# Substitutions in a minibinder against a bacterial head-tail adaptor protein

The starting design was an 86-residue helical minibinder, modelled with three of its helices against a bacterial head-tail adaptor protein.

Target: MSNDPFGEVIFSYTRKQAIADGVLVDLSQFEVTRTEWRHHVACTDTVWGIIESAVQGHGKDYEGVLHDIFTMSRLAISASNTNTTHFKTIIGRKIYDLKMHCGPGDDATPVLTLMLPHED

Starting design: NSEYVAYTPAVNRRIRALFRAGDTGAAVALIQRVLAENDLSHQEIGRLQGIIRRLVPPERRKEPRVRALLRRLYFRGMRAAEREAR

Predicted structure:
Amino acid sequence: MSNDPFGEVIFSYTRKQAIADGVLVDLSQFEVTRTEWRHHVACTDTVWGIIESAVQGHGKDYEGVLHDIFTMSRLAISASNTNTTHFKTIIGRKIYDLKMHCGPGDDATPVLTLMLPHED
Amino acid sequence: NSEYVAYTPAVNRRIRALFRAGDTGAAVALIQRVLAENDLSHQEIGRLQGIIRRLVPPERRKEPRVRALLRRLYFRGMRAAEREAR
């Protein structure tokens, strides 16, 4: 009955593991994130690369870059009624299309993931 | 003839064998093809994630192809779980 023809124990790849592997970056490590959002927030490693480039290449700080992104995301979310919201924001000196997805975390409570539009 | 690659126990064993042989590129390519050609369940995605976790050491997960695959598997797993919860 419990013979698995694949010969594997099923393993769930969690958000915690994705952060540990660097697939996601935990943005709630920053006070601005914890102040502006009630739920855990992460971004993909690709979005993090864009943020890092702005900080190191243009004299920005992380808190300021994140605040600007979150402002545009919150404006778009307030005008939307879906669990996935697209918005534009300036990061460094470029305009990026981003999206924020709200879904269940590892404990089923809502979590937010900031990503590029086609990353899913 | 057919270009379709079904996700079967035989394909799963081949994926494992490729990783164990150190042919990470071929293993990743095969998983990406399976993902492109199949609408996998949350459980099936979990099996693939487990293979990578067990057979690819953390330092090798930083390779662009492996990291991109893990990102894709994470979101595909999340979407599959959302569908199945309905």

Binder helices 1 and 3 lay along the target's N-terminal loop, from Asp4 to Tyr13. Helix 5 covered a largely hydrophobic surface around target Tyr13, Val23, Leu24 and Met115, its arginines pairing with target Asp45, Glu119 and Asp120.

All structures and changes in binding described here were computed, not measured. Each trial was made on the best design so far, called the parent, and compared with it. Substitutions were always in the binder.

## Trial 1: Gly46 to Trp and Arg61 to Asn

Gly46 in helix 3 grazed target Phe11, and Arg61 in helix 4 formed a salt bridge with target Asp21. The pair underperformed in silico and was dropped. No reliable pose emerged, so it is only a guess that tryptophan crowded the target loop.

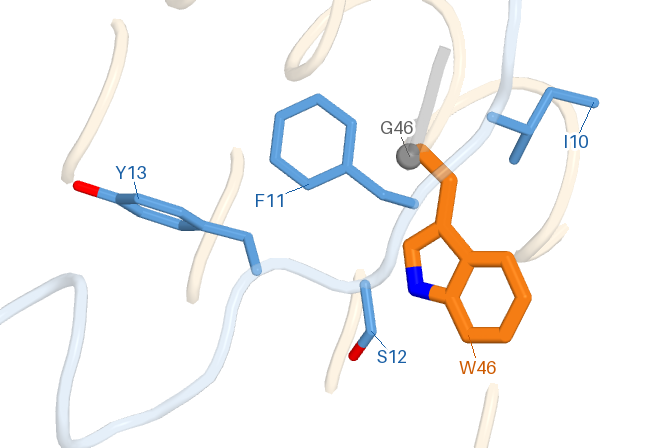
Gly46 to Trp near target Ile10, Phe11, Ser12 and Tyr13, with the old residue gray, the new one orange and the target's residues blue. Each close-up shows one of several predicted models, with close polar atoms joined by dashes; the discussion ignores those that don't recur across predictions.

## Trial 2: Gln49 to Asn

Gln49 in helix 3 rested against target Tyr13 and hydrogen-bonded to its backbone. The substitution was predicted to improve binding and was kept. Asn49 touched both Phe11 and Tyr13 of the target, and binder Gly46 gained a main-chain hydrogen bond with Phe11. Shortening the side chain by one methylene probably let the helix settle closer to the loop.

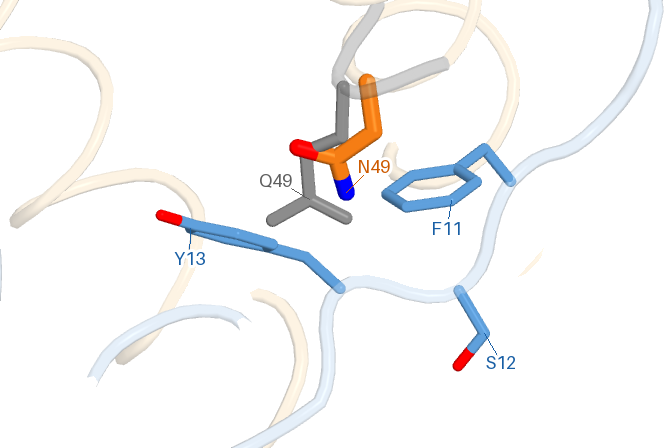
Gln49 to Asn beside target Phe11, Ser12 and Tyr13.

## Trial 3: Ile51 to Lys and Arg71 to Ala

Ile51 in helix 3 touched target Glu8. Arg71 in helix 5 lay against target Val23 and Thr44 and paired with Asp45 and Glu119. This variant underperformed in silico, and the parent stood. Lys51 found no lasting contact, and Ala71 reached only Val23. Losing the arginine's salt bridges was a likely cost, though the two effects could not be separated.

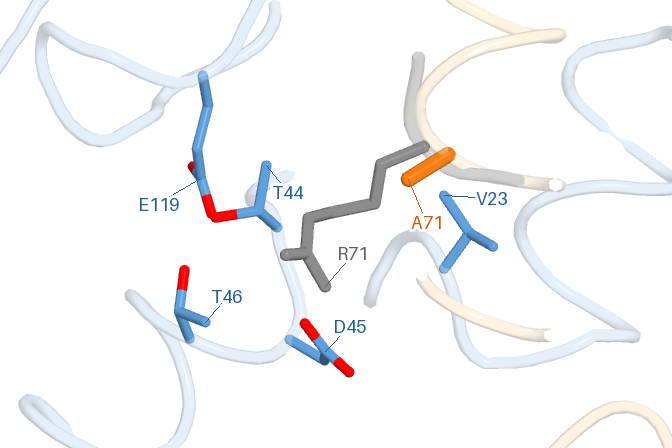
Arg71 to Ala with target Val23, Thr44, Asp45 and Glu119.

## Trial 4: Arg47 to Lys and Arg53 to His

In helix 3, Arg47 paired with target Asp4 and touched Phe6 and Glu8, while Arg53 paired with target Asp21 and touched Phe11 and Tyr13. The substitutions were predicted to impair binding severely and were discarded. Lys47 kept its salt bridge, but His53, probably uncharged, did not. That points tentatively to position 53, even though binder Arg61 took up the pairing with Asp21.

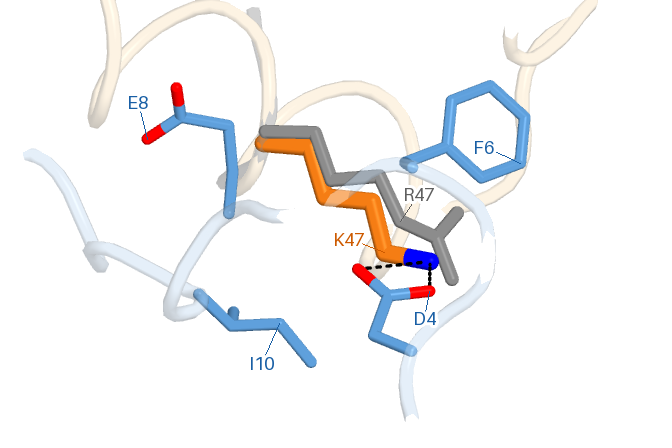
Arg47 to Lys among target Asp4, Phe6, Glu8 and Ile10.

## Trial 5: Phe75 to Lys and Arg76 to Tyr

Phe75 in helix 5 nestled among target Thr44, Thr113, Met115, Glu119 and Asp120, and Arg76 just brushed Asp120. The variant underperformed badly in silico and was set aside. It could not be placed with confidence, but lysine plausibly lacked the broad nonpolar face that this patch favored.

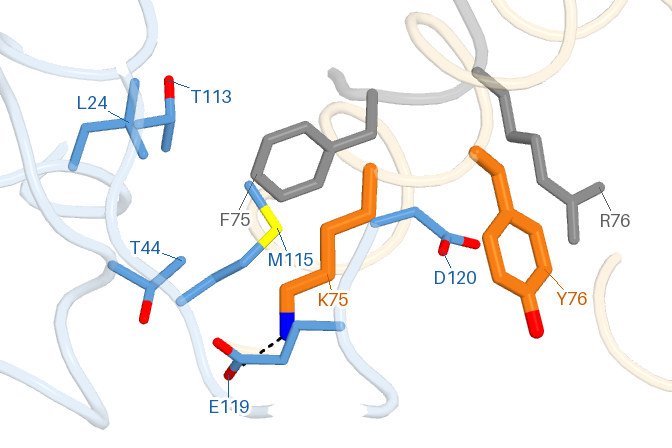
Phe75 to Lys and Arg76 to Tyr near target Thr44, Thr113, Met115 and Asp120.

## Trial 6: Ala29 to Glu and Met78 to Glu

Ala29 in helix 2 had no regular target contact, whereas Met78 in helix 5 leaned on target His101, Gly103 and Pro104. The pair outperformed the parent in silico and was carried forward. Glu29 stayed off the interface and Glu78 only skimmed Pro104, while binder Asn49 gained a hydrogen bond to target Gln17. The contacts at the substituted sites did not explain the gain.

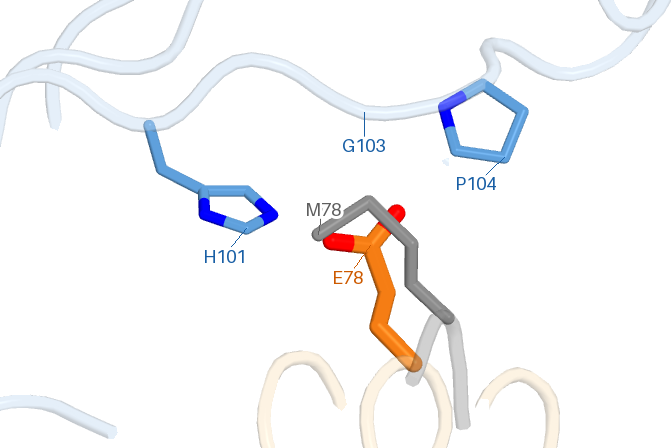
Met78 to Glu beside target His101, Gly103 and Pro104.

## Trial 7: Arg47 to Met and Arg53 to Lys

Arg47 still engaged target Asp4, Phe6 and Glu8, and Arg53 touched target Gln17 and paired with Asp21. Predicted binding was essentially unchanged, so the parent stayed. Met47 made no persistent contact, while Lys53 preserved the Asp21 salt bridge. Set beside trial 4, this suggested that positive charge mattered more at position 53 than at 47.

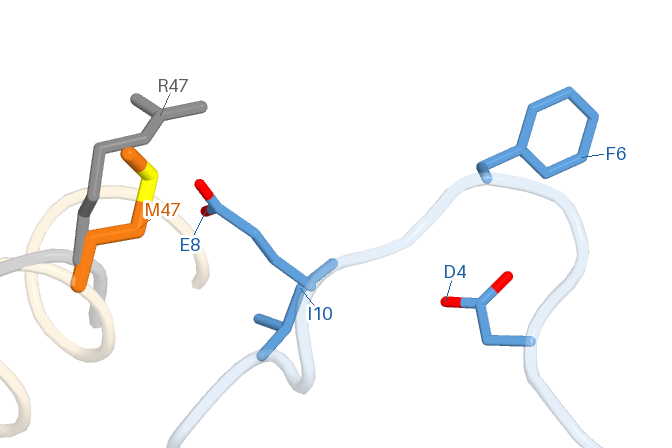
Arg47 to Met with target Asp4, Phe6, Glu8 and Ile10.

## Trial 8: Tyr74 to Lys

Tyr74 in helix 5 was surrounded by target Tyr13, Thr14, Arg15, Ala18 and Leu24. Lysine was predicted to impair binding greatly and was rejected. There was no trustworthy pose, but a flexible cation would probably fill the ring's space poorly and be unwelcome beside Arg15.

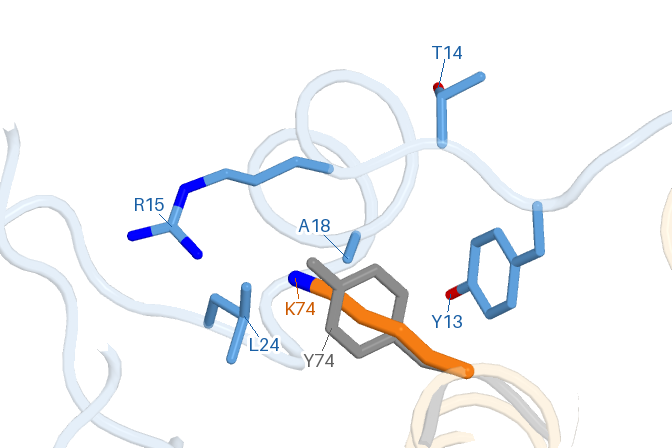
Tyr74 to Lys, laid onto the parent's pose, with target Tyr13, Arg15, Ala18 and Leu24.

## Trial 9: Phe75 to Tyr

This substitution added a hydroxyl to the ring lying against target Thr44, Thr113, Met115, Glu119 and Asp120. The variant ran about level with the parent in silico and was not adopted. Tyr75 kept Met115 and Asp120 and reached target His101, suggesting that a ring of similar size could shift and still serve.

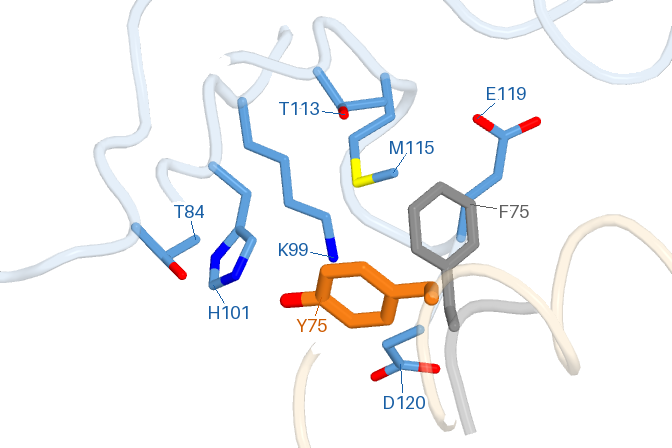
Phe75 to Tyr near target His101, Thr113, Met115 and Asp120.

## Trial 10: Asn12 to Asp and Arg47 to His

Binder Asn12 in helix 1 touched target Phe6 and hydrogen-bonded to Glu8; Arg47 touched both and paired with target Asp4. The changes were predicted to impair binding and were not kept. Asp12 lost its hold, His47 retained only Phe6, and the bond from binder Gly46 to target Phe11 disappeared. Since Arg47 had been replaceable in trial 7, repulsion between Asp12 and Glu8 was a reasonable suspect.

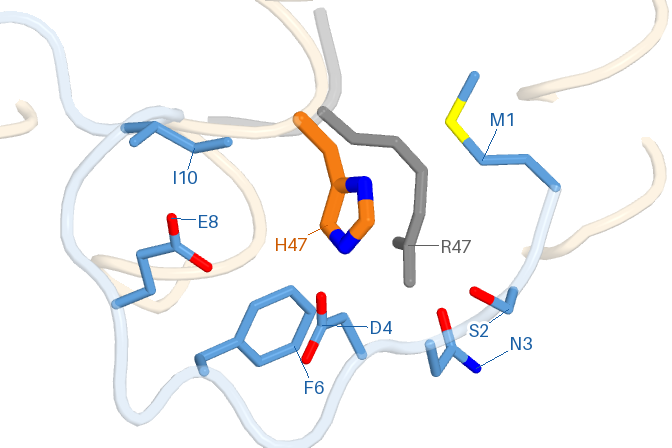
Arg47 to His beside target Asp4, Phe6, Glu8 and Ile10.

## Trial 11: His42 to Leu and Glu82 to Gln

His42 in helix 3 made glancing contact with target Ser12, as did Glu82 in helix 5 with target His101 and Pro104. This design outperformed the parent in silico and replaced it. Leu42 had no stable partner, Gln82 settled against Pro104, and binder Glu78 gained a hydrogen bond to His101. Removing a negative charge one turn from Glu78 may have helped, although neither substitution was tested alone.

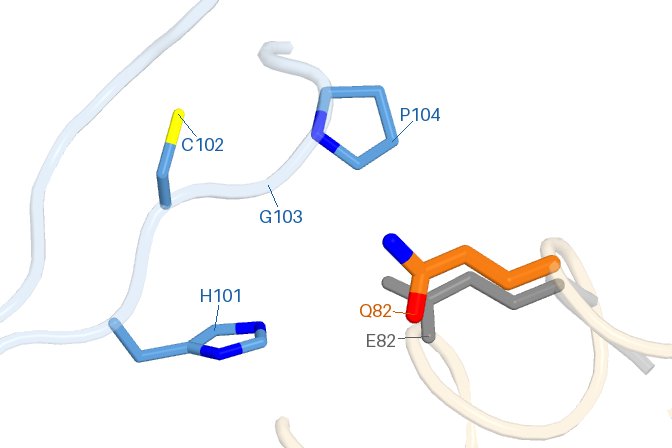
Glu82 to Gln near target His101, Gly103 and Pro104.

## Trial 12: Gly77 to Ser

Gly77 in helix 5 had no consistent contact with the target. Serine was predicted to improve binding and joined the parent. Ser77 hydrogen-bonded to the backbone of target Tyr13, and binder Glu78 gained contact with target Gly103. The new bond was the likely benefit, and replacing glycine may also have steadied the helix.

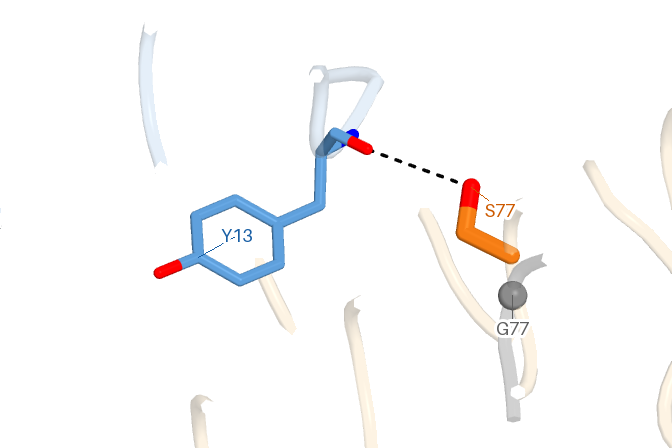
Gly77 to Ser beside target Tyr13.

## Trial 13: Asn49 to Gln and Tyr74 to Phe

Asn49 by now hydrogen-bonded to target Gln17 and the backbone of Phe11 and Ser12, while Tyr74 supplemented its packing with a hydrogen bond to target Arg15. The pair underperformed heavily in silico and was dropped. All those bonds vanished: Gln49 touched only target Tyr13, and Phe74 kept target Tyr13, Ala18 and Leu24. Both the longer amide and the missing hydroxyl could have contributed.

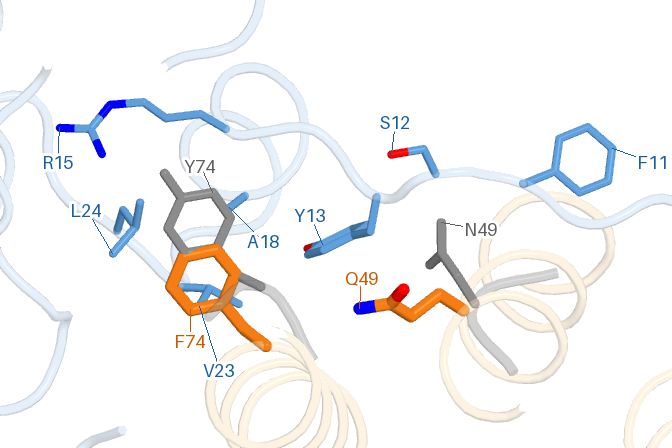
Tyr74 to Phe and Asn49 to Gln with target Phe11, Ser12, Tyr13 and Arg15.

## Trial 14: Arg71 to His and Arg72 to Glu

Arg71 bridged target Asp45 and Glu119, and its neighbor Arg72 lightly touched target His118 and Asp120. The substitutions were predicted to impair binding sharply, leaving the parent in place. His71 offered hydrogen bonds instead of salt bridges, and Glu72 found no steady partner. Making the helix less positive probably suited this acidic region poorly.

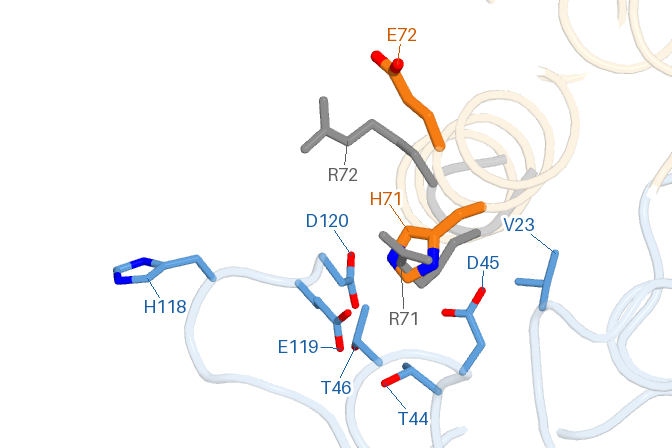
Arg71 to His and Arg72 to Glu near target Asp45, His118, Glu119 and Asp120.

## Trial 15: Arg72 to Glu and Phe75 to Arg

Arg72 sat at the fringe by target His118 and Asp120, while Phe75 covered the patch around target Met115. In silico the variant underperformed by a wide margin and was discarded. No dependable pose was found. The result echoed trial 5, hinting that a cation could not replace the ring despite the nearby acids, though both trials carried a second substitution.

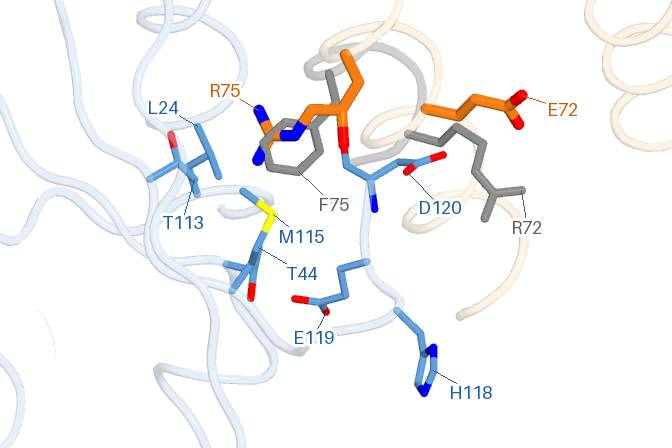
Phe75 to Arg and Arg72 to Glu with target Thr113, Met115, His118 and Asp120.

## Trial 16: Arg16 to Leu and Asn49 to Gln

Binder Arg16 in helix 1 paired with target Glu8 and hydrogen-bonded to the Phe6 backbone; Asn49 bonded to target Phe11, Ser12 and Gln17. Predicted to impair binding strongly, the pair was rejected. Leu16 disengaged, Gln49 kept only target Tyr13, and binder Gly46 lost its bond to Phe11, as it also had in trial 13. Glutamine probably displaced the loop, and losing Arg16 may have added to the cost.

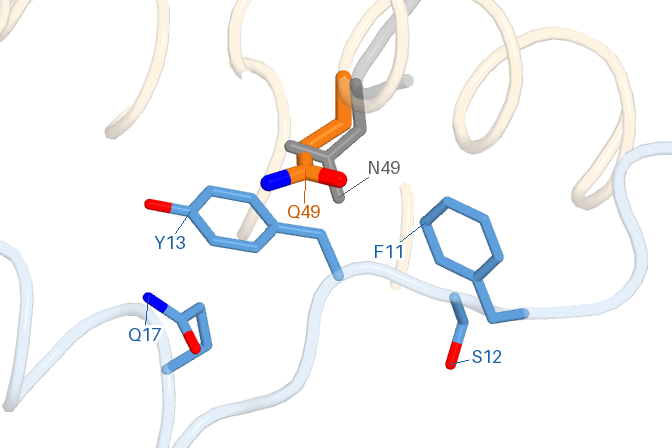
Asn49 to Gln beside target Phe11, Ser12, Tyr13 and Gln17.

## Trial 17: Ile51 to Leu and Gln82 to Glu

Ile51 rested on target Glu8, and Gln82 on target Pro104. Computed binding hardly moved, and the parent was retained. Both contacts survived, and Glu82 added a hydrogen bond to target Asn83. This tolerance of glutamate cautioned against crediting the gain in trial 11 to Gln82 alone.

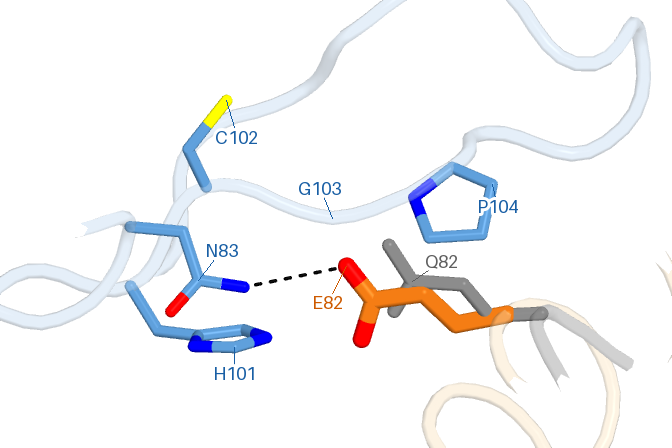
Gln82 to Glu near target Asn83, His101 and Pro104.

## Trial 18: Tyr74 to Arg

Tyr74 lay among target Tyr13, Thr14, Ala18 and Leu24 and hydrogen-bonded to Arg15. Arginine underperformed drastically in silico and was not kept. As with lysine, the pose was uncertain; lost aromatic packing and repulsion from target Arg15 were plausible causes.

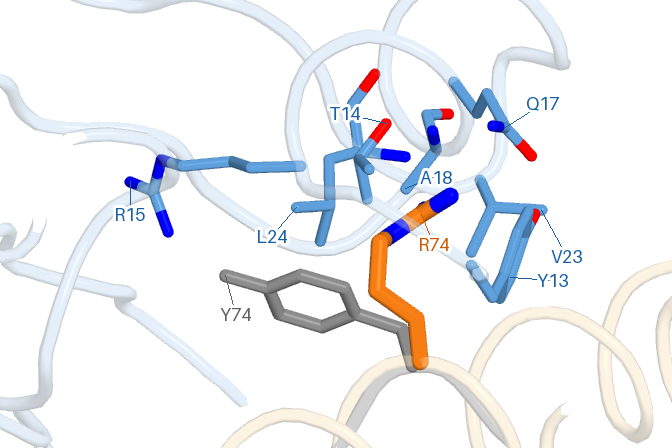
Tyr74 to Arg, laid onto the parent's pose, with target Tyr13, Arg15, Ala18 and Leu24.

## Trial 19: Phe75 to Trp

Phe75 still contacted target Thr44, Thr113, Met115, Glu119 and Asp120. Tryptophan was predicted to impair binding severely, so the parent stood. Trp75 lost Thr44 and Glu119, and binder Arg71 lost both its Thr44 contact and its Glu119 salt bridge. The larger ring apparently could not fit without disturbing its neighbor.

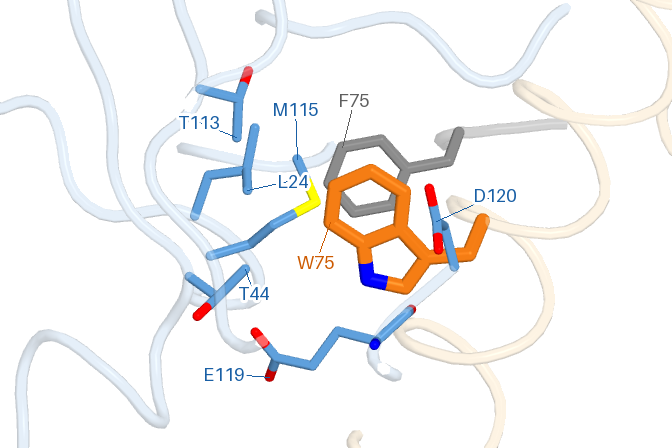
Phe75 to Trp among target Thr44, Thr113, Met115, Glu119 and Asp120.

## The final design

The best design came from trial 12 and far outperformed the start in silico, with a confidently predicted interface. It carried Ala29 to Glu, His42 to Leu, Gln49 to Asn, Gly77 to Ser, Met78 to Glu and Glu82 to Gln.

Final design: NSEYVAYTPAVNRRIRALFRAGDTGAAVELIQRVLAENDLSLQEIGRLNGIIRRLVPPERRKEPRVRALLRRLYFRSERAAQREAR

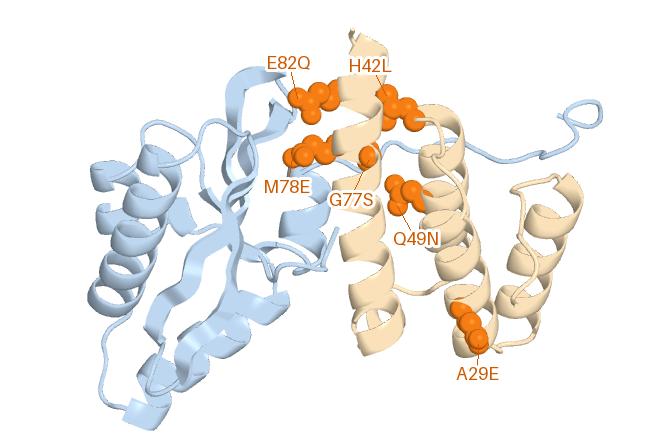
The final complex, with the target pale blue, the binder pale orange and the side chains that differ from the start as orange spheres.

## What this target wants from a binder

The predictions favored two aromatic anchors on helix 5: tyrosine at 74, against target Tyr13, Arg15, Ala18 and Leu24, and phenylalanine or tyrosine at 75, over target Met115. They also appeared to favor arginine at 71, facing target Asp45 and Glu119, and arginine or lysine at 53, facing target Asp21, although that evidence came from paired substitutions.

Along the target loop from Phe11 to Tyr13, the models preferred small residues that hydrogen-bonded to the backbone. Binder Asn49 and Ser77 each improved predicted binding as single substitutions, and Gly46 supplied a main-chain bond. Binder Asn12 and Arg16 held the loop at target Phe6 and Glu8, while positions 47, 51 and 82 allowed some variation.

The predictions argued most directly against lysine or arginine at 74 and tryptophan at 75. With the caution due to paired changes, they also disfavored a cation at 75, glutamine at 49, bulk at 46, an acid at 12, and the loss of positive charge at 53 or around 71.